Side-chain replacements in a minibinder against Streptomyces spore-associated protein A

The target is spore-associated protein A from Streptomyces, or possibly one domain of it: MLKSLKRALTVTGVSGAAVVLAATSAFASGVNYPKQSKNVSYGNCTVTVSGHSSYSSTYGGYVFIGDSSANSIYCSQVYLEVVWIDKSGNEQYKKVYANGGATETANASYKLLPSQYSKVLEVVGSGINGTHSTPTAYLYF

The starting binder is a 79-residue miniprotein: MELSPDILEAVRLRKKAYGGLSPEQITAAEKNRLKRHKWAHKQFPPPPGDPISADDAEYELDEDTGGKVFEVVLSLLLQ

Predicted complex (target, then binder):
Amino acid sequence: MLKSLKRALTVTGVSGAAVVLAATSAFASGVNYPKQSKNVSYGNCTVTVSGHSSYSSTYGGYVFIGDSSANSIYCSQVYLEVVWIDKSGNEQYKKVYANGGATETANASYKLLPSQYSKVLEVVGSGINGTHSTPTAYLYF
Amino acid sequence: MELSPDILEAVRLRKKAYGGLSPEQITAAEKNRLKRHKWAHKQFPPPPGDPISADDAEYELDEDTGGKVFEVVLSLLLQ
């Protein structure tokens, strides 16, 4: 069980001790997602929507970051949504909104710890230039 | 029914993202995705007259056509 665990890692758990080790390892591993990004625009409002993961020694696994960032002050708001499957196999999502203005650009970000997800499904984002939104960006993982 | 190449590419990418999920999980994910996109489209409507992205277009059809597109897309994802 433990010897084969690095491939299947977890969690078929046999004894309490072995189950704890396997569950701890699988629970914290996450998935390596290379960065994906898209730019969407309406008028002077341009938004970069992105998602990736990177290894964190603090969390012992891949932390996923979804981001929707205005490239200028001309986006009054940006929108981000991250969709994932949690460790119990249930679909979860988070919506984040951020305002921008004359002195700073709008940025919406959301972080998933490796313990929170078994896989990421989708990152969605757009921006508003005050009256109309950009097209919506959809990234699939 | 014939789906546009852009919709088929989006379906291919979603099928990859759904790898390892059960048919029930994929079905639920697609239904939830439809609800979230319909909501998002109302809150962040695209400019009038601009081309609708393939992902948006599959959810902006009338209810009858949209239901048929959804069933075709779901059948492709479940293959």
């Amino acid at each position: 069980m433990l010897k084969s665990l690095k491939r299947a890692l977890t969690v078929t758990g046999v004894s309490g001790a072995a189950v704890v080790l396997a569950a701890t390892s699988a629970f914290a591993s996450g998935v390596n997602y290379p960065k994906q990004s898209k730019n969407v625009s309406y008028g002077n409002c341009t938004v970069t929507v992105s998602g990736h993961s990177s290894y964190s020694s603090t969390y012992g696994g891949y932390v996923f970051i979804g981001d929707s960032s205005a490239n200028s002050i001309y986006c009054s708001q940006v929108y981000l949504e991250v969709v994932w499957i949690d460790k119990s196999g249930n679909e979860q999502y988070k919506k984040v909104y951020a305002n921008g203005g004359a002195t700073e650009t709008a940025n919406a970000s959301y972080k998933l710890l490796p313990s929170q997800y078994s896989k990421v499904l989708e990152v969605v984002g757009s921006g508003i230039n005050g009256t109309h939104s950009t097209p919506t960006a959809y990234l699939y993982f | 029914m014939e789906l546009s190449p852009d919709i088929l590419e989006a379906v291919r990418l979603r099928k990859k993202a759904y790898g390892g999920l059960s048919p029930e999980q994929i079905t639920a994910a697609e239904k939830n995705r439809l609800k979230r996109h319909k909501w998002a489209h109302k809150q962040f409507p695209p400019p009038p007259g601009d081309p609708i992205s393939a992902d948006d277009a599959e959810y902006e059809l009338d209810e009858d056509t949209g239901g048929k597109v959804f069933e075709v897309v779901l059948s492709l994802l479940l293959q």

The site is a surface of β-strands and their adjoining loops. On the target, the acidic residues E81, E91 and E122 lie among the aliphatic V83, I85 and L121, the lysines K95 and K119, and many tyrosines, including Y79, Y93, Y97, Y138 and Y140. The binder lays helix 2 across the strands, while helices 1 and 3 both reach target Y140. The binder loop after helix 2 extends toward target Y42 and S133.

All structures and binding changes here are computed predictions, and none has been confirmed by measurement. Each mutant is made from the best design so far, called the reference, and is compared with it. At first the reference is the starting binder.

Predicted binding to the target, given L21H, drops sharply. Binder L21 sits in the loop between helices 1 and 2, where it rests against target I85 and K119. With histidine there, the binder cannot be placed on the target with confidence. Leucine suits a surface made of an isoleucine and the hydrocarbon stem of a lysine, and a flat, polar imidazole is presumably a poor substitute.

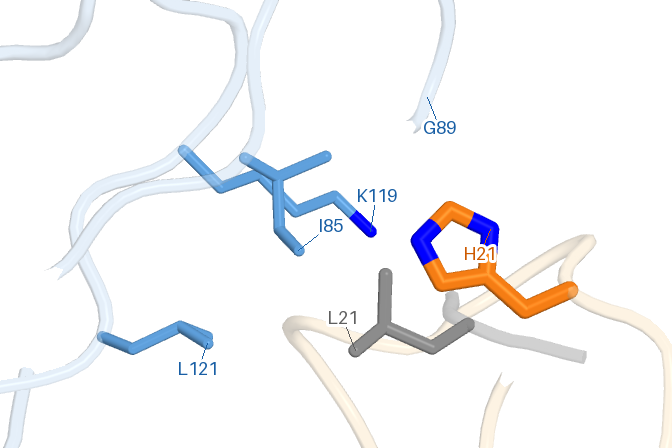
Binder replacement L21H beside target I85, G89, K119 and L121, with the old side chain in gray, the new one in orange and target residues in blue. Only one of the repeated predictions is pictured each time, with dashes for its possible hydrogen bonds; only those that persist from model to model count as bonds in the text.

If R14W and A29Y are made together, binding is likely to be poorer. In helix 1, R14 lies against target Y140, whereas tryptophan finds no lasting contact. In helix 2, A29 only grazes target E91, whereas tyrosine reaches target L121 and E122. The binder shifts, gaining contacts along helix 2 while its A17 comes away from target Y140 and F141 and its Y18 from target L121. The added bulk may displace helix 1, but either replacement could be responsible.

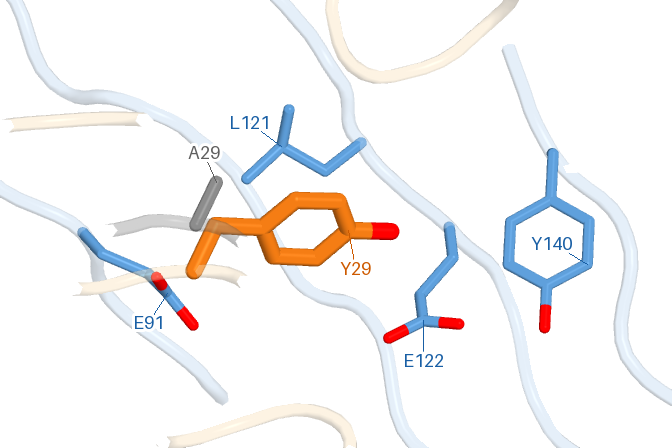
A29Y with target E91, L121, E122 and Y140, the old binder superimposed on the new pose.

Modelled binding strength for the R33Y mutant is far lower than for the reference. Binder R33, in helix 2, forms a salt bridge with target E122 and both hydrogen-bonds to and lies against target Y140. Tyrosine can donate a hydrogen bond, but it has neither the charge nor the flexibility of arginine, which may be why no reliable complex emerges.

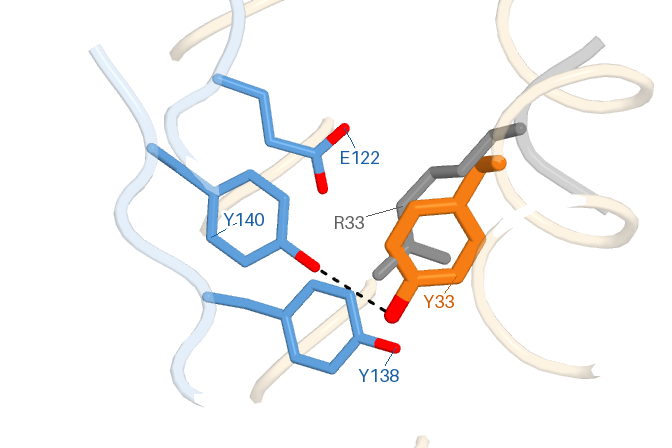
R33Y with target E122, Y138 and Y140.

R33I leaves the binder's predicted hold on the target much looser than that of the reference, and its position is again uncertain. Isoleucine offers nothing to the carboxylate of target E122 or the hydroxyl of target Y140. Since an aromatic and an aliphatic residue both fare badly, this position appears to need more than bulk, probably a long, positively charged side chain.

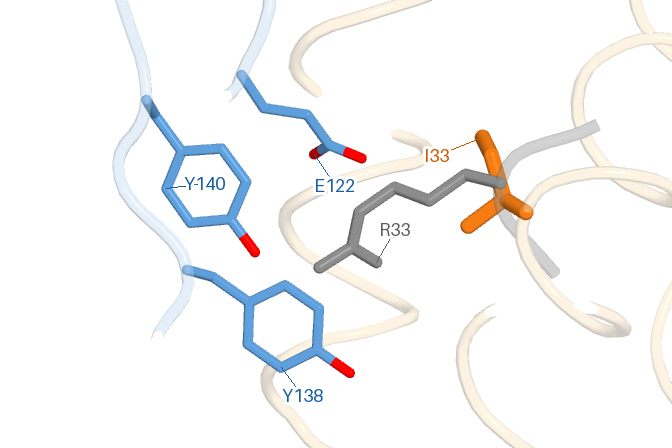
R33I with target E122, Y138 and Y140.

Given A29R and D56K, computed binding drops steeply. In the reference, binder A29 brushes target E91, and D56 in helix 3 hydrogen-bonds to target Y138. The mutant has no dependable bound structure, so its contacts cannot explain the loss, and the two replacements cannot be separated. Adding positive charge is evidently no guarantee of improvement, even at a site rich in glutamates.

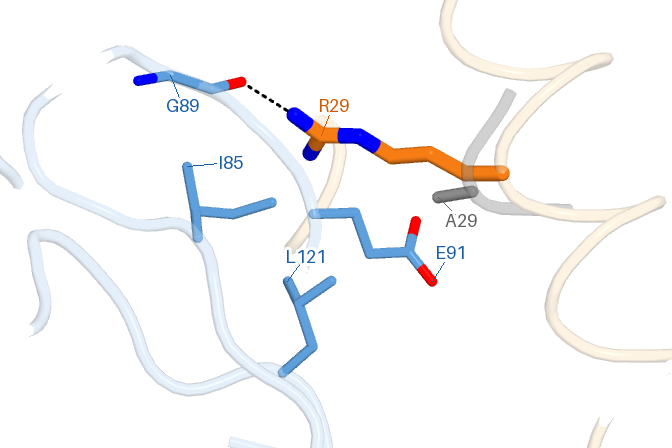
A29R with target I85, G89, E91 and L121.

If A17L is combined with R33Y, binding is likely to be far poorer. Binder A17, in helix 1, sits against target Y140 and F141, and its backbone hydrogen-bonds to target K119. Leucine might crowd that spot, but the mutant yields no trustworthy placement to inspect. R33Y alone, which removes the charge paired with target E122, already causes a large predicted loss, so we learn only that A17L does not rescue it.

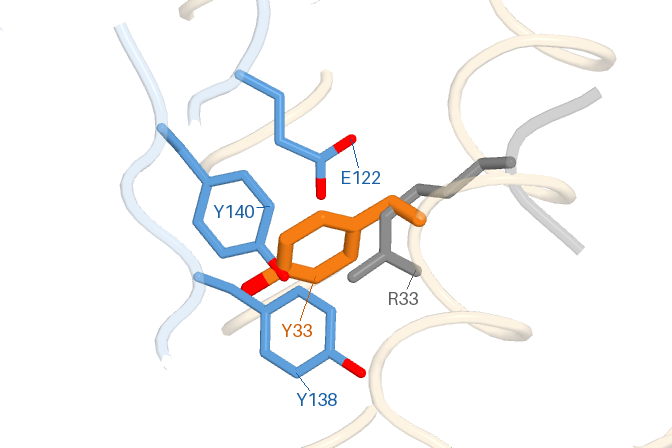
R33Y with target E122, Y138 and Y140, the mutant superimposed on the earlier design's pose.

Predicted binding strength for the L13Q mutant seems level with the reference. Glutamine lies against target Y140 from helix 1, as leucine does, and binder D56 picks up a hydrogen bond to target T136. This contact with the tyrosine apparently does not require a fully hydrophobic residue. The starting binder remains the reference.

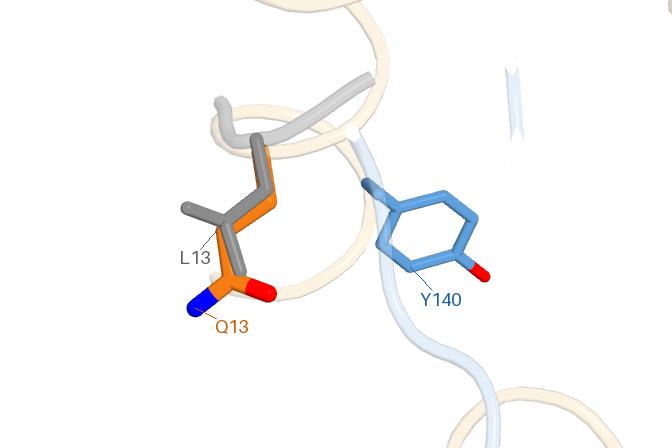
L13Q with target Y140.

A40R leaves the modelled hold on the target much tighter. Alanine at this helix 2 position makes no lasting contact. Arginine lies along target Y79, forms a salt bridge with target E81 and hydrogen-bonds to target Y138. Its neighbors adjust: binder R36, for example, gives up its salt bridge to target E122 and settles against target E81. The gain plausibly comes from using the whole arginine, with its length spanning a gap and its charged tip meeting polar partners. A40R is carried forward in the new reference.

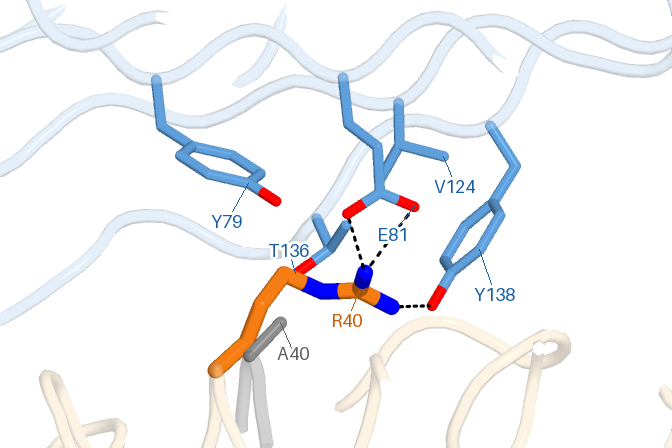
A40R with target Y79, E81, V124, T136 and Y138.

Predicted binding, given L21D, drops heavily. In the reference, binder L21 touches target I85, while the aspartate mutant has no convincing bound arrangement. A carboxylate is costly to strip of water beside a nonpolar residue. Together with L21H, this suggests that the position needs hydrophobic character, whether for meeting the target or for shaping the binder's own loop.

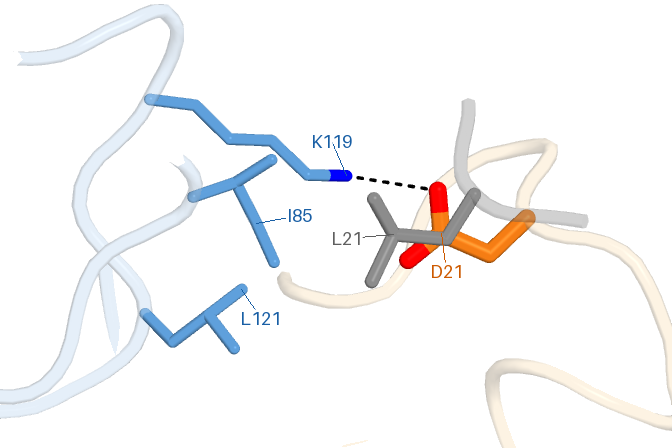
L21D with target I85, K119 and L121.

If L13R is made, binding is likely to be comparable. Arginine keeps the contact with target Y140 and adds a hydrogen bond to the backbone of target Y138, but it also brings its positive charge near target K38. Elsewhere, binder R36 regains its salt bridge to target E122, and binder D56 loses its bond to target T136. These effects may roughly cancel, and the reference keeps L13.

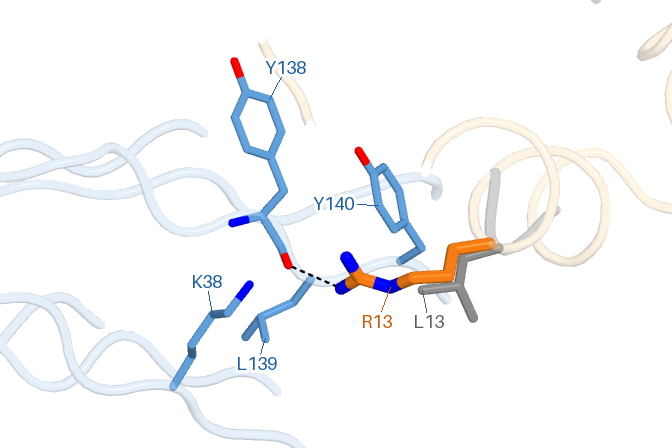
L13R with target K38, Y138, L139 and Y140.

Computed binding strength for the mutant with L21F and R36D is far lower than for the reference. Binder L21 normally meets target I85, while R36 in helix 2 forms salt bridges with target E81 and E91 and lies against target V83 and Y93. The mutant cannot be positioned reliably. Repulsion between aspartate and those glutamates is a reasonable guess, but position 21 is also sensitive, and phenylalanine may contribute.

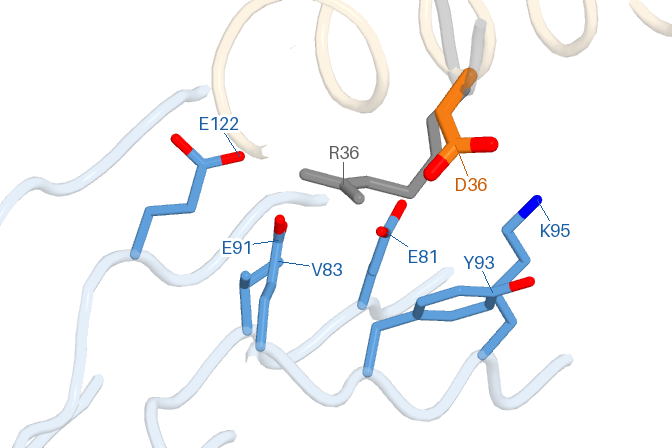
R36D with target E81, V83, E91, Y93, K95 and E122.

A29I leaves the predicted hold tighter than that of the reference. Where alanine scarcely reaches target E91, isoleucine fits against both E91 and L121 of the target. Among other adjustments, binder R33 returns to the ring of target Y140. A medium-sized hydrophobic side chain seems to fill space that alanine leaves open. The longer tyrosine and arginine may fit less well, though each was tried only alongside another replacement. A29I joins A40R in the reference.

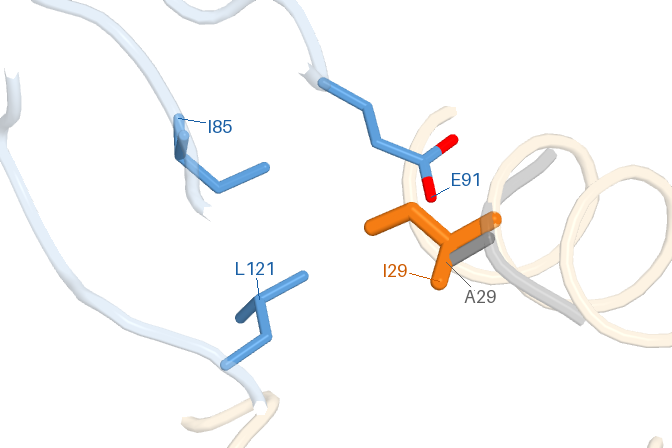
A29I with target I85, E91 and L121.

Given P47Y and D64A, modelled binding rises. Binder P47, in the loop after helix 2, touches target Y42 and H132. Tyrosine keeps those contacts, adds target S133 and hydrogen-bonds to the side chain and backbone of target N129, while its own backbone pairs with that of target S133. Binder S53 also gains a hydrogen bond to the backbone of target T136, although some contacts elsewhere lapse. Position 64, in helix 3, has no stable contact as either residue. The contacts point toward P47Y, but an indirect effect of D64A, such as a steadier helix, cannot be excluded. Both are carried forward.

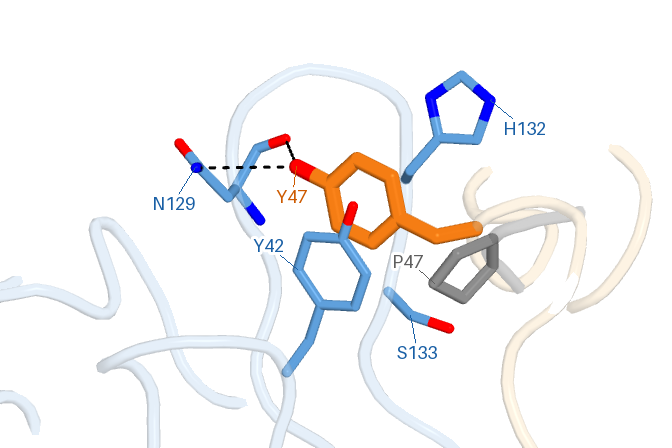
P47Y with target Y42, N129, H132 and S133.

If R36W and D55I are made, binding is likely to be much poorer. Tryptophan at 36 lies against target Y93 and K95 but cannot replace the arginine's salt bridges to target E81 and E91. Isoleucine at 55, in helix 3, still touches target Y138 and Y140 but lacks the aspartate's hydrogen bond to the latter. Binder W39 and F44 also come away from target Y97. The lost polar interactions are a plausible cause, though neither replacement is tested alone.

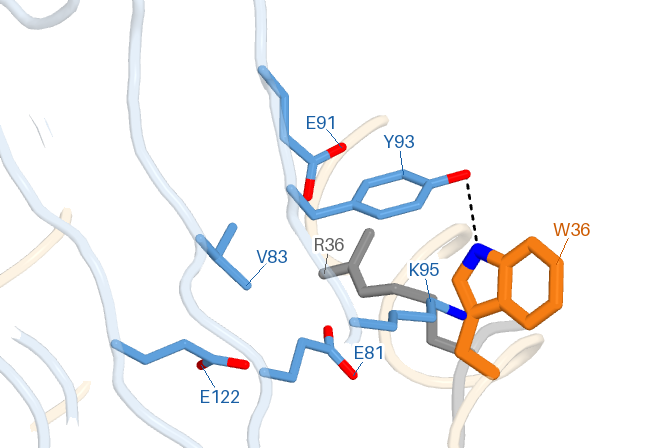
R36W with target E81, V83, E91, Y93, K95 and E122.

Expected binding strength for the D55M mutant is level with the reference. Methionine stays against target Y138 but loses the aspartate's contacts with target Y140, and binder R33 loses its bonds to target E122 and Y140. The contacts do not explain why this costs so little. The tolerance at 55 hints that R36W was the more harmful part of the previous pair, although methionine is not isoleucine. The reference keeps D55.

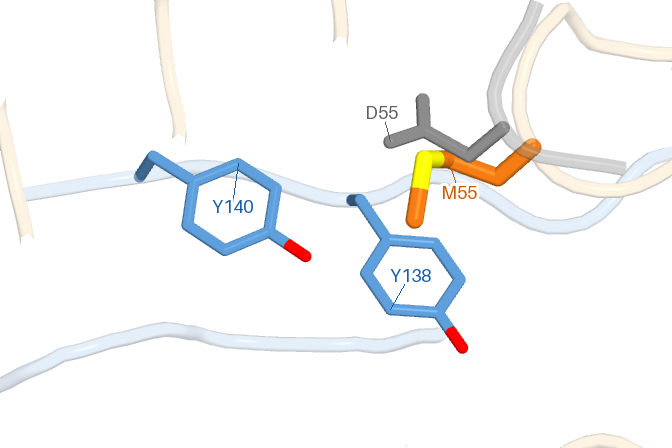
D55M with target Y138 and Y140.

R40N leaves the computed hold on the target looser. Asparagine still touches target Y79 and forms hydrogen bonds with target E81 and K95, but the salt bridge to E81 and the bond to target Y138 are gone. A short, neutral amide apparently cannot match the reach and charge of arginine, which agrees with the earlier comparison to alanine. R40 stays.

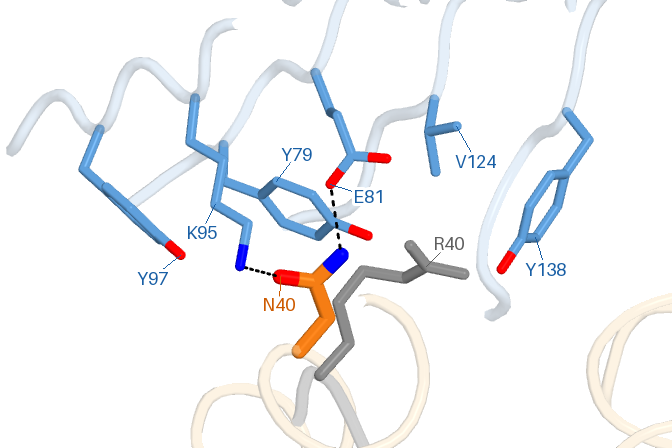
R40N with target Y79, E81, K95, Y97, V124 and Y138.

Predicted binding, given F44L, stays level. Binder F44, in the loop after helix 2, rests on target Y97 and I128, with a backbone hydrogen bond to target S133. Leucine settles against target Y79 and Y97 instead, and binder P45 takes over the contact with target I128. The loop seems able to rearrange around a smaller hydrophobic residue. With no clear gain, the reference keeps F44.

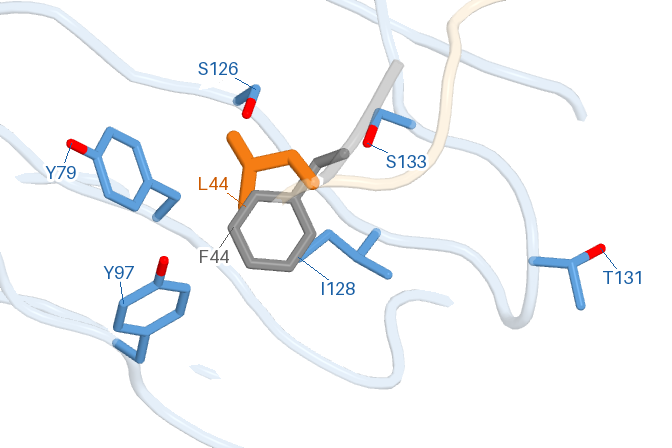
F44L with target Y79, Y97, S126, I128, T131 and S133.

If Y47F is made, binding is likely to be about the same. Phenylalanine retains the contacts with target Y42 and H132 but loses those with target N129 and S133. The tyrosine's hydrogen bonds therefore appear dispensable, perhaps because they only replace bonds to water. Whatever this position contributes probably comes from the ring. Y47 is retained.

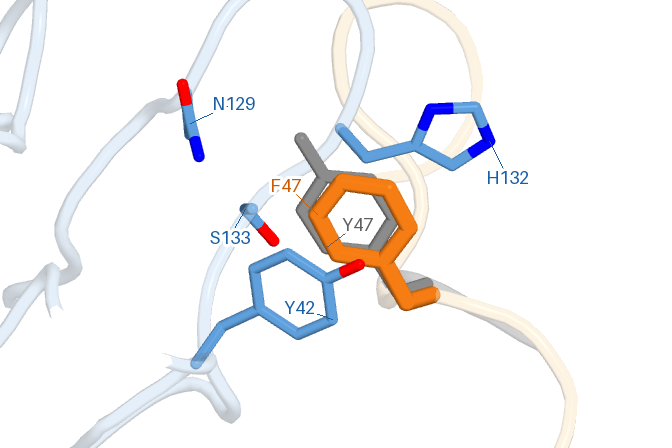
Y47F with target Y42, N129, H132 and S133.

Modelled binding strength for the mutant with I29K and F44L is lower than for the reference. Leucine at 44 again meets target Y79 and Y97, and since F44L alone changes little, the loss points to I29K, at least in this combination. Lysine keeps the isoleucine's contacts with target E91 and L121, reaches target V83 and forms a salt bridge with target E122. However, binder R33 loses its own bridge to that glutamate, and binder L13 and Y18 come away from target Y140 and L121, respectively. Lysine may be competing for a partner already in use while disturbing helix 1. Neither replacement is kept.

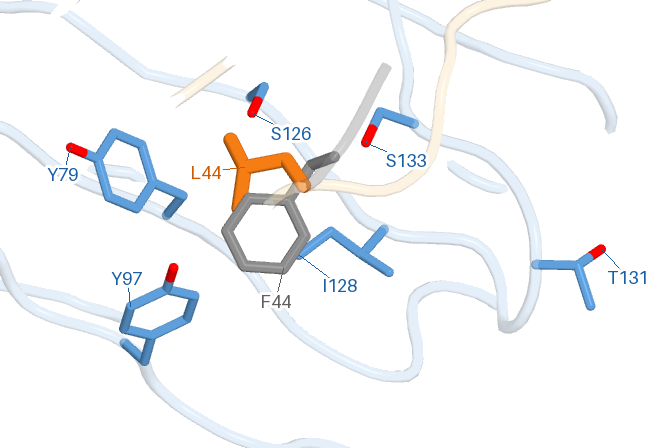
F44L, from the mutant also carrying I29K, with target Y79, Y97, S126, I128, T131 and S133.

The best design overall carries A29I, A40R, P47Y and D64A, and is predicted to bind far better than the start, with a confidently modelled interface: MELSPDILEAVRLRKKAYGGLSPEQITAIEKNRLKRHKWRHKQFPPYPGDPISADDAEYELDEATGGKVFEVVLSLLLQ

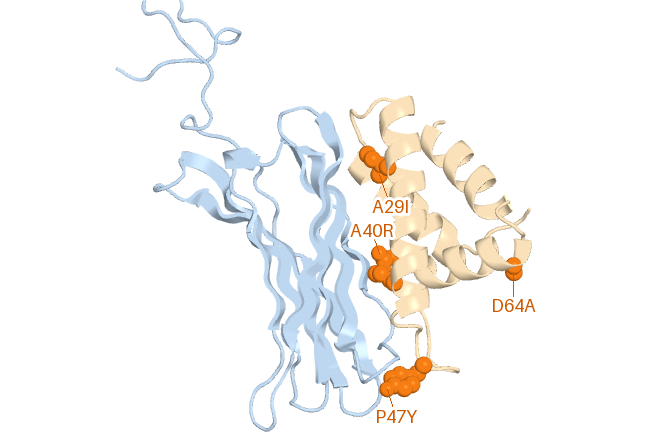
The whole final complex, with the target in pale blue, the binder in pale orange and the side chains that differ from the start as orange spheres.

Against this target, the predictions favor a binder whose helix 2 presents well-placed arginines to the glutamates: binder R33 to target E122, binder R36 to target E81 and E91, and binder R40 to target E81 and the surrounding tyrosines. Single replacements support this at 33 and 40, while the case for 36 rests on double mutants. They also favor medium-sized aliphatic side chains, with isoleucine at binder position 29 against target L121, and leucine at binder position 21, even though that leucine shows no steady target contact in the final model.

In the binder loop after helix 2, the predictions accept phenylalanine or leucine at 44, against target Y97, and tyrosine or phenylalanine at 47, against target Y42 and H132, although the gain over proline is seen only together with D64A. Binder position 13 tolerates glutamine or arginine, and 55 tolerates methionine. The changes to avoid, as modelled, are polar residues at 21, uncharged residues at 33 or 40, and probably the loss of arginine at 36 or a long, positively charged residue at 29.